# Substitutions in a minibinder against an Actinomycetota transcriptional repressor

Target, a transcriptional repressor from Actinomycetota (possibly a single domain of it): MSNQWDDVLREQGYRITPQRQLVLEAVNTLAHATPEELLAEVQKTAAAVNLSTIYRTLEVLEQVGLVTHAHIGHGAPTYHSVDTDAHIHLVCDTCQSVTSIPADAAELFVQMLREKAGFETDVAHVSVHGQCTTCMDRQKLL

Starting design, a 64-residue minibinder: RPRVYVEFPDGSVLDLTPELREEMIEYAAEKLGLSEEEKERLRSMEGKAFFYFFSLFVAAKRRQ

A model of the two together, with the target as the first chain:
Amino acid sequence: MSNQWDDVLREQGYRITPQRQLVLEAVNTLAHATPEELLAEVQKTAAAVNLSTIYRTLEVLEQVGLVTHAHIGHGAPTYHSVDTDAHIHLVCDTCQSVTSIPADAAELFVQMLREKAGFETDVAHVSVHGQCTTCMDRQKLL
Amino acid sequence: RPRVYVEFPDGSVLDLTPELREEMIEYAAEKLGLSEEEKERLRSMEGKAFFYFFSLFVAAKRRQ
């Protein structure tokens, strides 16, 4: 059974190759992975794949709108899926745990910022920081 | 209450102050017709759980 990624590539006129499928699956699995992290994941199945193949594949996947990249801090860009898997990371600054929500769940927040502050927000490229419930409970016991 | 903030790719920060969180709740109430009980539930949420539950609760309410 083909997944939705195969159908998108075919609609854009690209050939579906095992390597492109492996790279896309790695992007979905790892979330916010660098090209080197993607290489390591793909090499578990296809050991001969090299970094230049990863970069070329990411170019294709980004051109057709299936992945995008983010620059978090000054490190290498990371890649993640665009469409149905767009998400926001909620980070605990105390224990570094991460919870994710679909980006479309924040649509009302985006609407409010646009209407009330004239501020356009690209929530697919933001993170939200706070303290998780576990860390807040631990702090109350002190 | 614990600090909650949004960090943008350029490193800038939007602090979800208690005042901004209340504005978010009232905005959702205007758009979705939230009851006072629902608003109080959202007001009780703290830390990163506030944004998590606000977003998912509001999204589920919009689908009804």

The target site combined β-strands with an adjacent helix. The binder's first strand paired with the target through backbone hydrogen bonds to Ser127 and His129, while its first helix lay against the target helix bearing Leu108, Phe109 and Met112. Its third helix ran from target Leu90 and Gly130 across Ile101 to Ala105 and Glu107. All structures and binding outcomes described here were computed rather than measured.

## Trial 1: Glu46 to Gly

Changing binder Glu46 to Gly was predicted to diminish binding. The glutamate, in a loop before the third helix, had rested against target Met136, whereas the variant could not be placed reliably on the target. Glycine removes the side chain and frees the backbone, and either effect may have unsettled this loop. The starting sequence remained the working design.

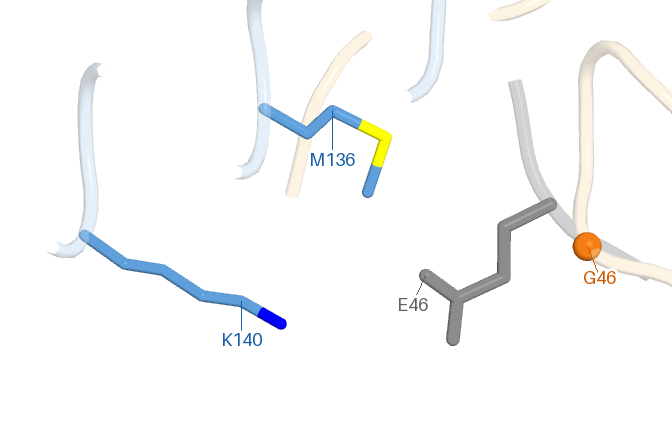
Binder Glu46 to Gly, with the old side chain in gray, the new residue in orange, and target Met136 and Lys140 in blue. Here and below, any dashes link polar atoms that lie close in one sampled model; some don't hold up in repeat predictions, and the text doesn't count them.

## Trial 2: Val4 to Thr and Tyr27 to Lys

The combination of Val4 to Thr and Tyr27 to Lys was computed to be unfavorable and was discarded. Val4, in the first strand, had only grazed target Val128 and His129. Tyr27, in the first helix, had covered target Leu108, Gln111, Met112, Glu115 and Lys116 and hydrogen-bonded to Glu115. No dependable binding geometry emerged for the variant. Loss of the broad aromatic contact was a plausible cause, although neither substitution was tested alone.

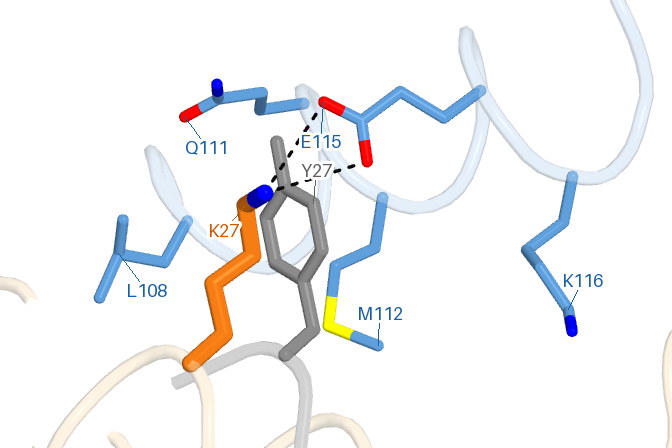
Binder Tyr27 to Lys beside target Leu108, Gln111, Met112, Glu115 and Lys116.

## Trial 3: Pro2 to Phe

With Pro2 changed to Phe, the design was expected to be a weaker binder, so proline was retained. Pro2 had contacted target Met136 from the binder's N-terminal loop. The variant's placement was uncertain, leaving no new contacts to interpret. The loop may have needed the rigidity of proline or lacked room for a phenyl ring.

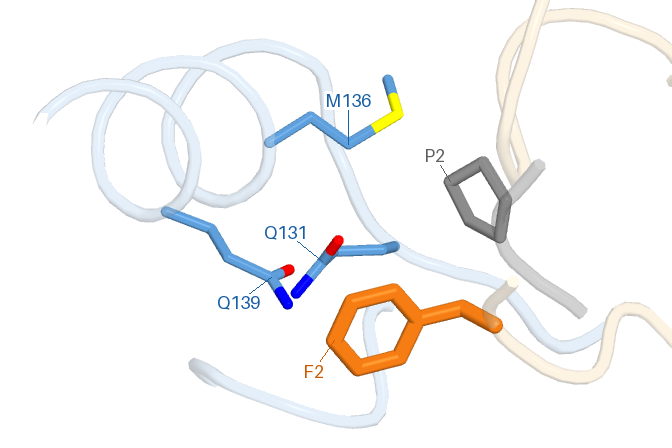
Binder Pro2 to Phe, with the variant laid onto the earlier design's pose, near target Gln131, Met136 and Gln139.

## Trial 4: Tyr5 to Leu and Ala28 to Ile

Tyr5 to Leu together with Ala28 to Ile was predicted to be deleterious, and neither was kept. Tyr5, in the pairing strand, had hydrogen-bonded to target Asp93, lain against His129 and bonded to its backbone. Ala28, in the first helix, had made marginal contact with target Leu108. The variant yielded no trustworthy complex. Removal of the tyrosine or crowding by the branched isoleucine could have been responsible.

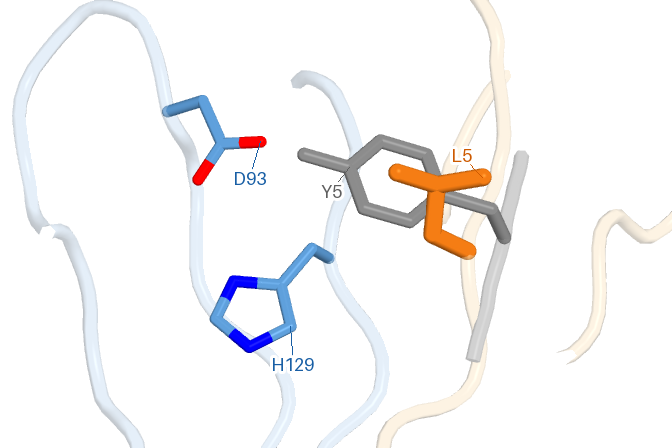
Binder Tyr5 to Leu beside target Asp93 and His129.

## Trial 5: Tyr5 to Phe

The modelled interface deteriorated when Tyr5 was changed to Phe. Phenylalanine preserved both the packing and the backbone hydrogen bond with target His129, but the hydrogen bond to target Asp93 disappeared. Because the two residues differ only by a hydroxyl, that group appeared useful in this design, and tyrosine stayed.

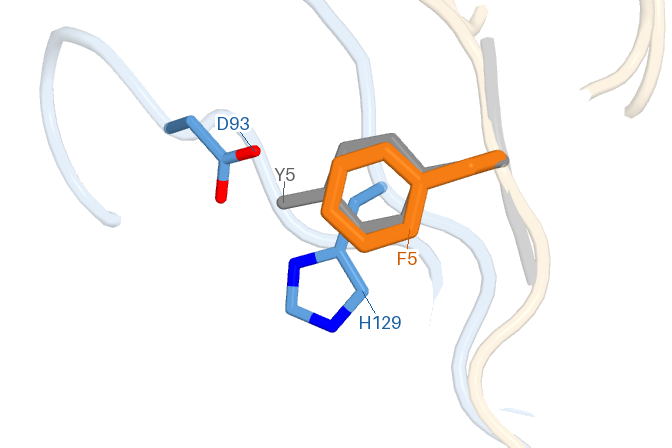
Binder Tyr5 to Phe near target Asp93 and His129, with the old binder laid onto the new pose.

## Trial 6: Lys48 to Leu

Changing Lys48 to Leu was predicted to boost binding. The lysine, in the third helix, had sat among target Leu90, Val91, Cys92, Gly130 and Cys132, hydrogen-bonding to Thr99 and to the backbones of Leu90 and Ser97. Leucine gave up those bonds but kept a backbone hydrogen bond with target Gln131, and its packing extended to Val128, His129 and Gln131.

Burying a charge carries a desolvation cost that hydrogen bonds do not always repay, so this largely nonpolar patch probably suited leucine better. The variant became the working design.

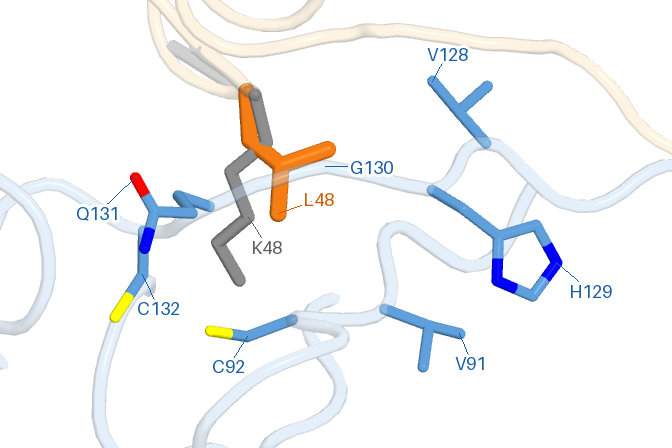
Binder Lys48 to Leu among target Val91, Cys92 and Val128 through Cys132, with the old binder laid onto the new pose.

## Trial 7: Val4 to Leu

Val4 to Leu was predicted to be neutral and was not adopted. Like valine, leucine only brushed target Val128 and His129, although it also just reached Gly130. Elsewhere, binder Leu48 gained a contact with target Cys132. The longer side chain apparently buried too little additional surface to matter.

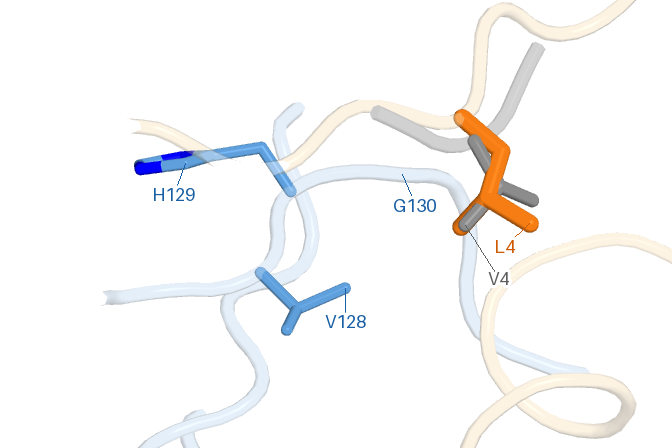
Binder Val4 to Leu beside target Val128, His129 and Gly130.

## Trial 8: Glu7 to Leu and Phe8 to Val

Glu7 to Leu with Phe8 to Val left predicted binding about the same, and the working design stood. In the first strand, position 7 kept its backbone pairing with target Ser127 but lost a hydrogen bond to His129. Phe8 had engaged target Leu113, Phe119, Thr121 and Val126, whereas valine merely skimmed Val126. The contacts did not explain why these losses were tolerated, and one substitution may have offset the other.

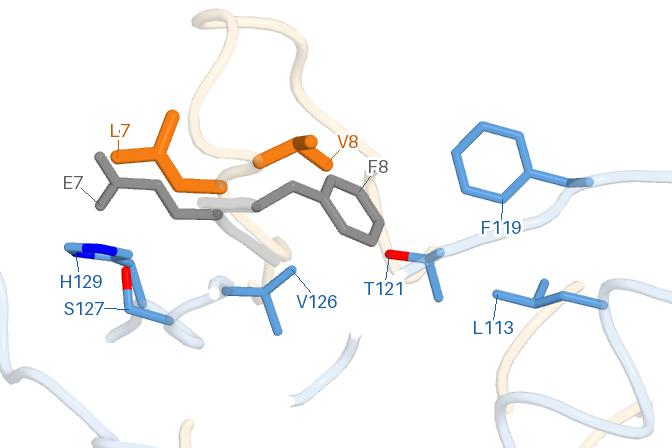
Binder Glu7 to Leu and Phe8 to Val with target Leu113, Phe119, Thr121, Val126, Ser127 and His129.

## Trial 9: Phe57 to Leu

The modelled interface was essentially unaffected by Phe57 to Leu. Neither residue made a persistent target contact from this position in the third helix, consistent with a side chain outside the binding surface. Phe57 was retained.

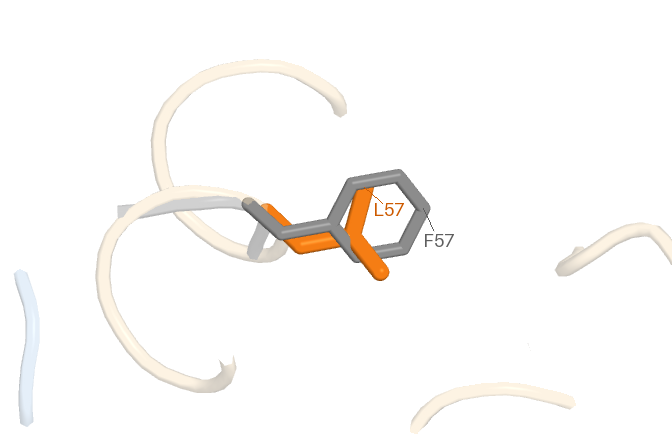
Binder Phe57 to Leu, with the old binder laid onto the new pose and no target residue close enough to be drawn.

## Trial 10: Leu48 to Tyr and Ser55 to Leu

A variant carrying Leu48 to Tyr and Ser55 to Leu was expected to be a weaker binder and was set aside. Tyr48 hydrogen-bonded to the backbone of target Leu90 but lost the backbone bond with Gln131 and the contacts with Val91, Cys92, Val128 and His129. Further along the helix, Leu55 reached target Ile88, Ile101 and Ala106 in addition to Ala105, the serine's partner.

Binder Leu16, Glu46 and Phe51 meanwhile lost contact with target Phe109, Met136 and Ile101, respectively. The added bulk may have displaced the binder, but the effect could not be assigned to either substitution.

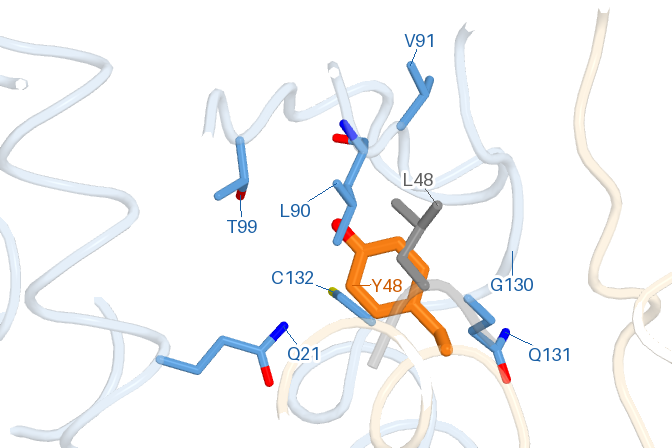
Binder Leu48 to Tyr near target Leu90, Val91, Thr99, Gly130, Gln131 and Cys132.

## Trial 11: Glu37 to Gln and Arg62 to Lys

Together, Glu37 to Gln and Arg62 to Lys were computed to be neutral, and neither was carried forward. Position 37, in the second helix, had no lasting target contact in either form. In the third helix, Lys62 preserved the arginine's salt bridge with target Glu107, though not its packing against that residue. The small change in contacts was consistent with the result.

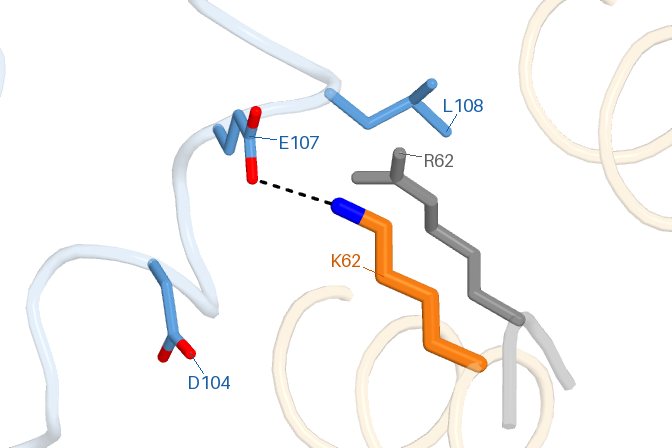
Binder Arg62 to Lys beside target Asp104, Glu107 and Leu108.

## Trial 12: Val58 to Thr

The modelled interface improved when Val58 was changed to Thr, and this substitution joined Leu48 in the working design. Both residues leaned on target Leu108 from the third helix. Elsewhere, binder Tyr5 lost its hydrogen bond to target Asp93, and binder Arg62 lost its salt bridge with target Glu107, so neither interaction seemed indispensable.

These contacts did not account for the gain. Threonine has nearly the shape of valine with a hydroxyl in place of a methyl group, which might suit a partly exposed position.

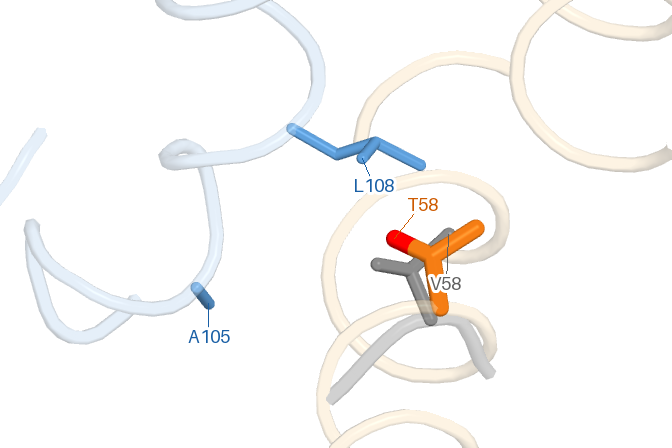
Binder Val58 to Thr beside target Ala105 and Leu108.

## Trial 13: Phe51 to Met

Phe51 to Met was computed to be unfavorable, and phenylalanine was kept. From the third helix, its ring had bridged target Ile101, Phe109 and Val128. Methionine held the latter two but exchanged Ile101 for Leu90, while the salt bridge between binder Arg62 and target Glu107 returned. A flexible thioether probably filled this hydrophobic space less well than a rigid ring.

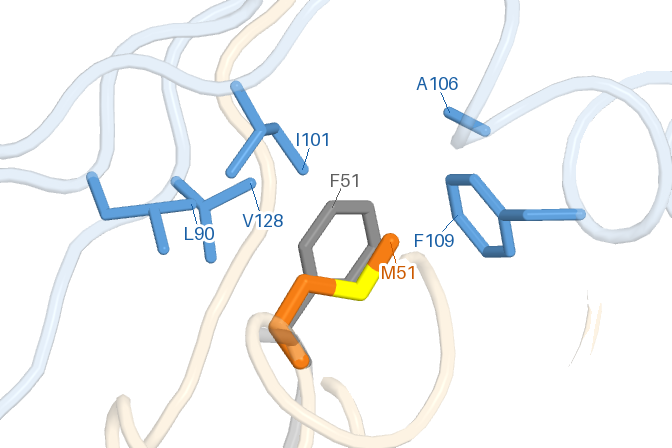
Binder Phe51 to Met among target Leu90, Ile101, Ala106, Phe109 and Val128.

## Trial 14: Phe54 to Trp and Leu56 to Arg

Combining Phe54 to Trp with Leu56 to Arg was predicted to diminish binding, so both were dropped. In the third helix, Trp54 made fuller contact with target Leu108 and Phe109 than phenylalanine had, and Arg56 met target Ile101 as leucine had. However, binder Leu14 separated from target Phe109, and binder Leu32 from target Leu108. Binder Arg62 traded its packing against target Glu107 for a salt bridge.

The indole may have crowded out its neighbors, or the new charge may have been poorly suited to lie beside Ile101. The trial did not distinguish these possibilities.

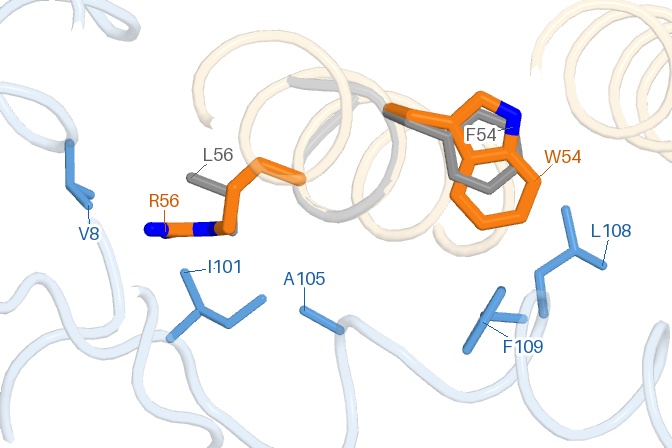
Binder Phe54 to Trp and Leu56 to Arg near target Ile101, Ala105, Leu108 and Phe109, with the old binder laid onto the new pose.

## Trial 15: Arg62 to Leu

Predicted binding held steady with Arg62 to Leu, and the working design was unchanged. Leucine lay against target Glu107 as arginine had, while binder Phe8 lost contact with target Leu113. The working design already lacked the salt bridge at position 62, which may explain why the charge was dispensable.

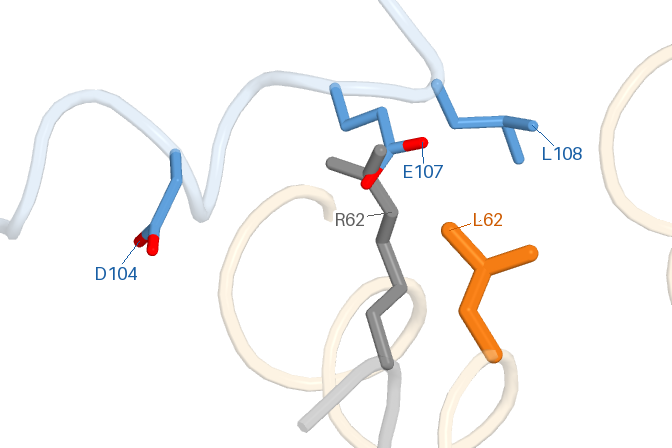
Binder Arg62 to Leu beside target Asp104, Glu107 and Leu108.

## Trial 16: Val4 to Leu and Pro9 to Ala

Val4 to Leu together with Pro9 to Ala was predicted to be beneficial, and both entered the working design. Position 4 stayed in glancing contact with target Val128, His129 and Gly130. Ala9, in the loop after the first strand, touched target His125 as proline had, and binder Tyr27 lost a hydrogen bond to target Gln111.

The contacts offered no clear reason for the gain. Alanine may have let the loop relax, since Val4 to Leu alone had been neutral in trial 7. That trial preceded Thr58, however, and Pro9 to Ala was never isolated.

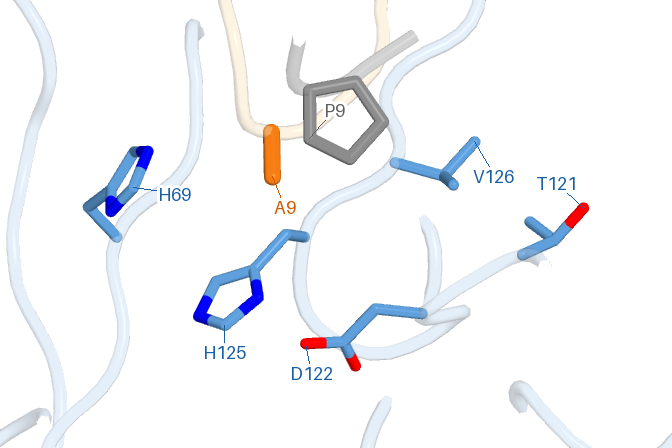
Binder Pro9 to Ala near target His69, Thr121, Asp122, His125 and Val126.

## Trial 17: Phe51 to Met

Repeated on the updated working design, Phe51 to Met was again predicted to be deleterious and was rejected. Methionine retained target Phe109 and Val128 but lost Ile101, this time without reaching Leu90. Binder Leu16 regained contact with target Phe109, and binder Tyr27 its hydrogen bond to target Gln111, but these evidently did not compensate. Both methionine variants lacked the Ile101 contact, suggesting that the reach of the ring mattered.

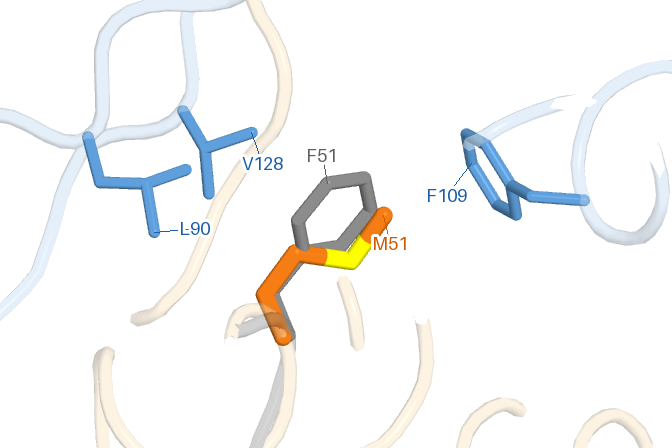
Binder Phe51 to Met near target Leu90, Phe109 and Val128, with the old binder laid onto the new pose.

## Final design: Val4 to Leu, Pro9 to Ala, Lys48 to Leu and Val58 to Thr

The best design overall came from trial 16: RPRLYVEFADGSVLDLTPELREEMIEYAAEKLGLSEEEKERLRSMEGLAFFYFFSLFTAAKRRQ

It was expected to be a far stronger binder than the starting design, and its interface was predicted with confidence.

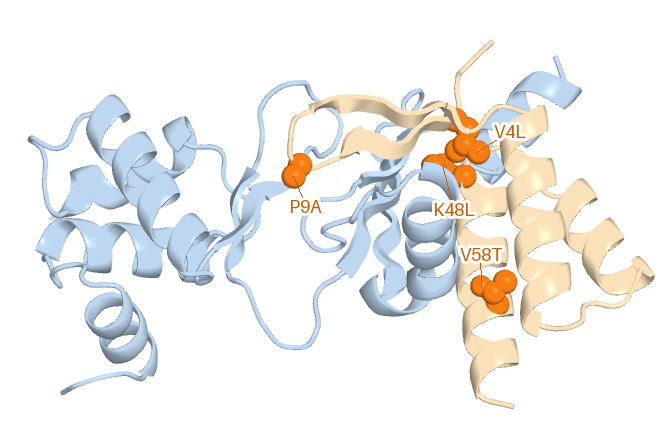
The whole final complex, with the target in pale blue, the binder in pale orange and the side chains that differ from the start as orange spheres.

## What the predictions favored

The predictions favored a hydrophobic center flanked by strand pairing. At binder position 48, leucine suited the patch around target Leu90, Val91 and Val128 better than lysine. At position 51, an aromatic ring spanning target Ile101, Phe109 and Val128 was preferred to methionine. Binder Tyr5 and Glu7 supplied backbone hydrogen bonds to target His129 and Ser127, with tyrosine preferred to phenylalanine where tested. Binder Tyr27 covered the target helix, and Met24 and Tyr52 added nonpolar contacts, although none of these was varied alone.

Around this center, the models favored a small polar threonine at binder position 58 and the pairing of Leu4 with Ala9, while positions 37, 57 and 62 tolerated the substitutions tried. They disfavored phenylalanine at position 2, glycine at position 46, and the paired changes that removed Tyr5 or Tyr27. They also argued against loading the third helix with larger side chains, since both such pairs gained local contacts while losing established ones elsewhere.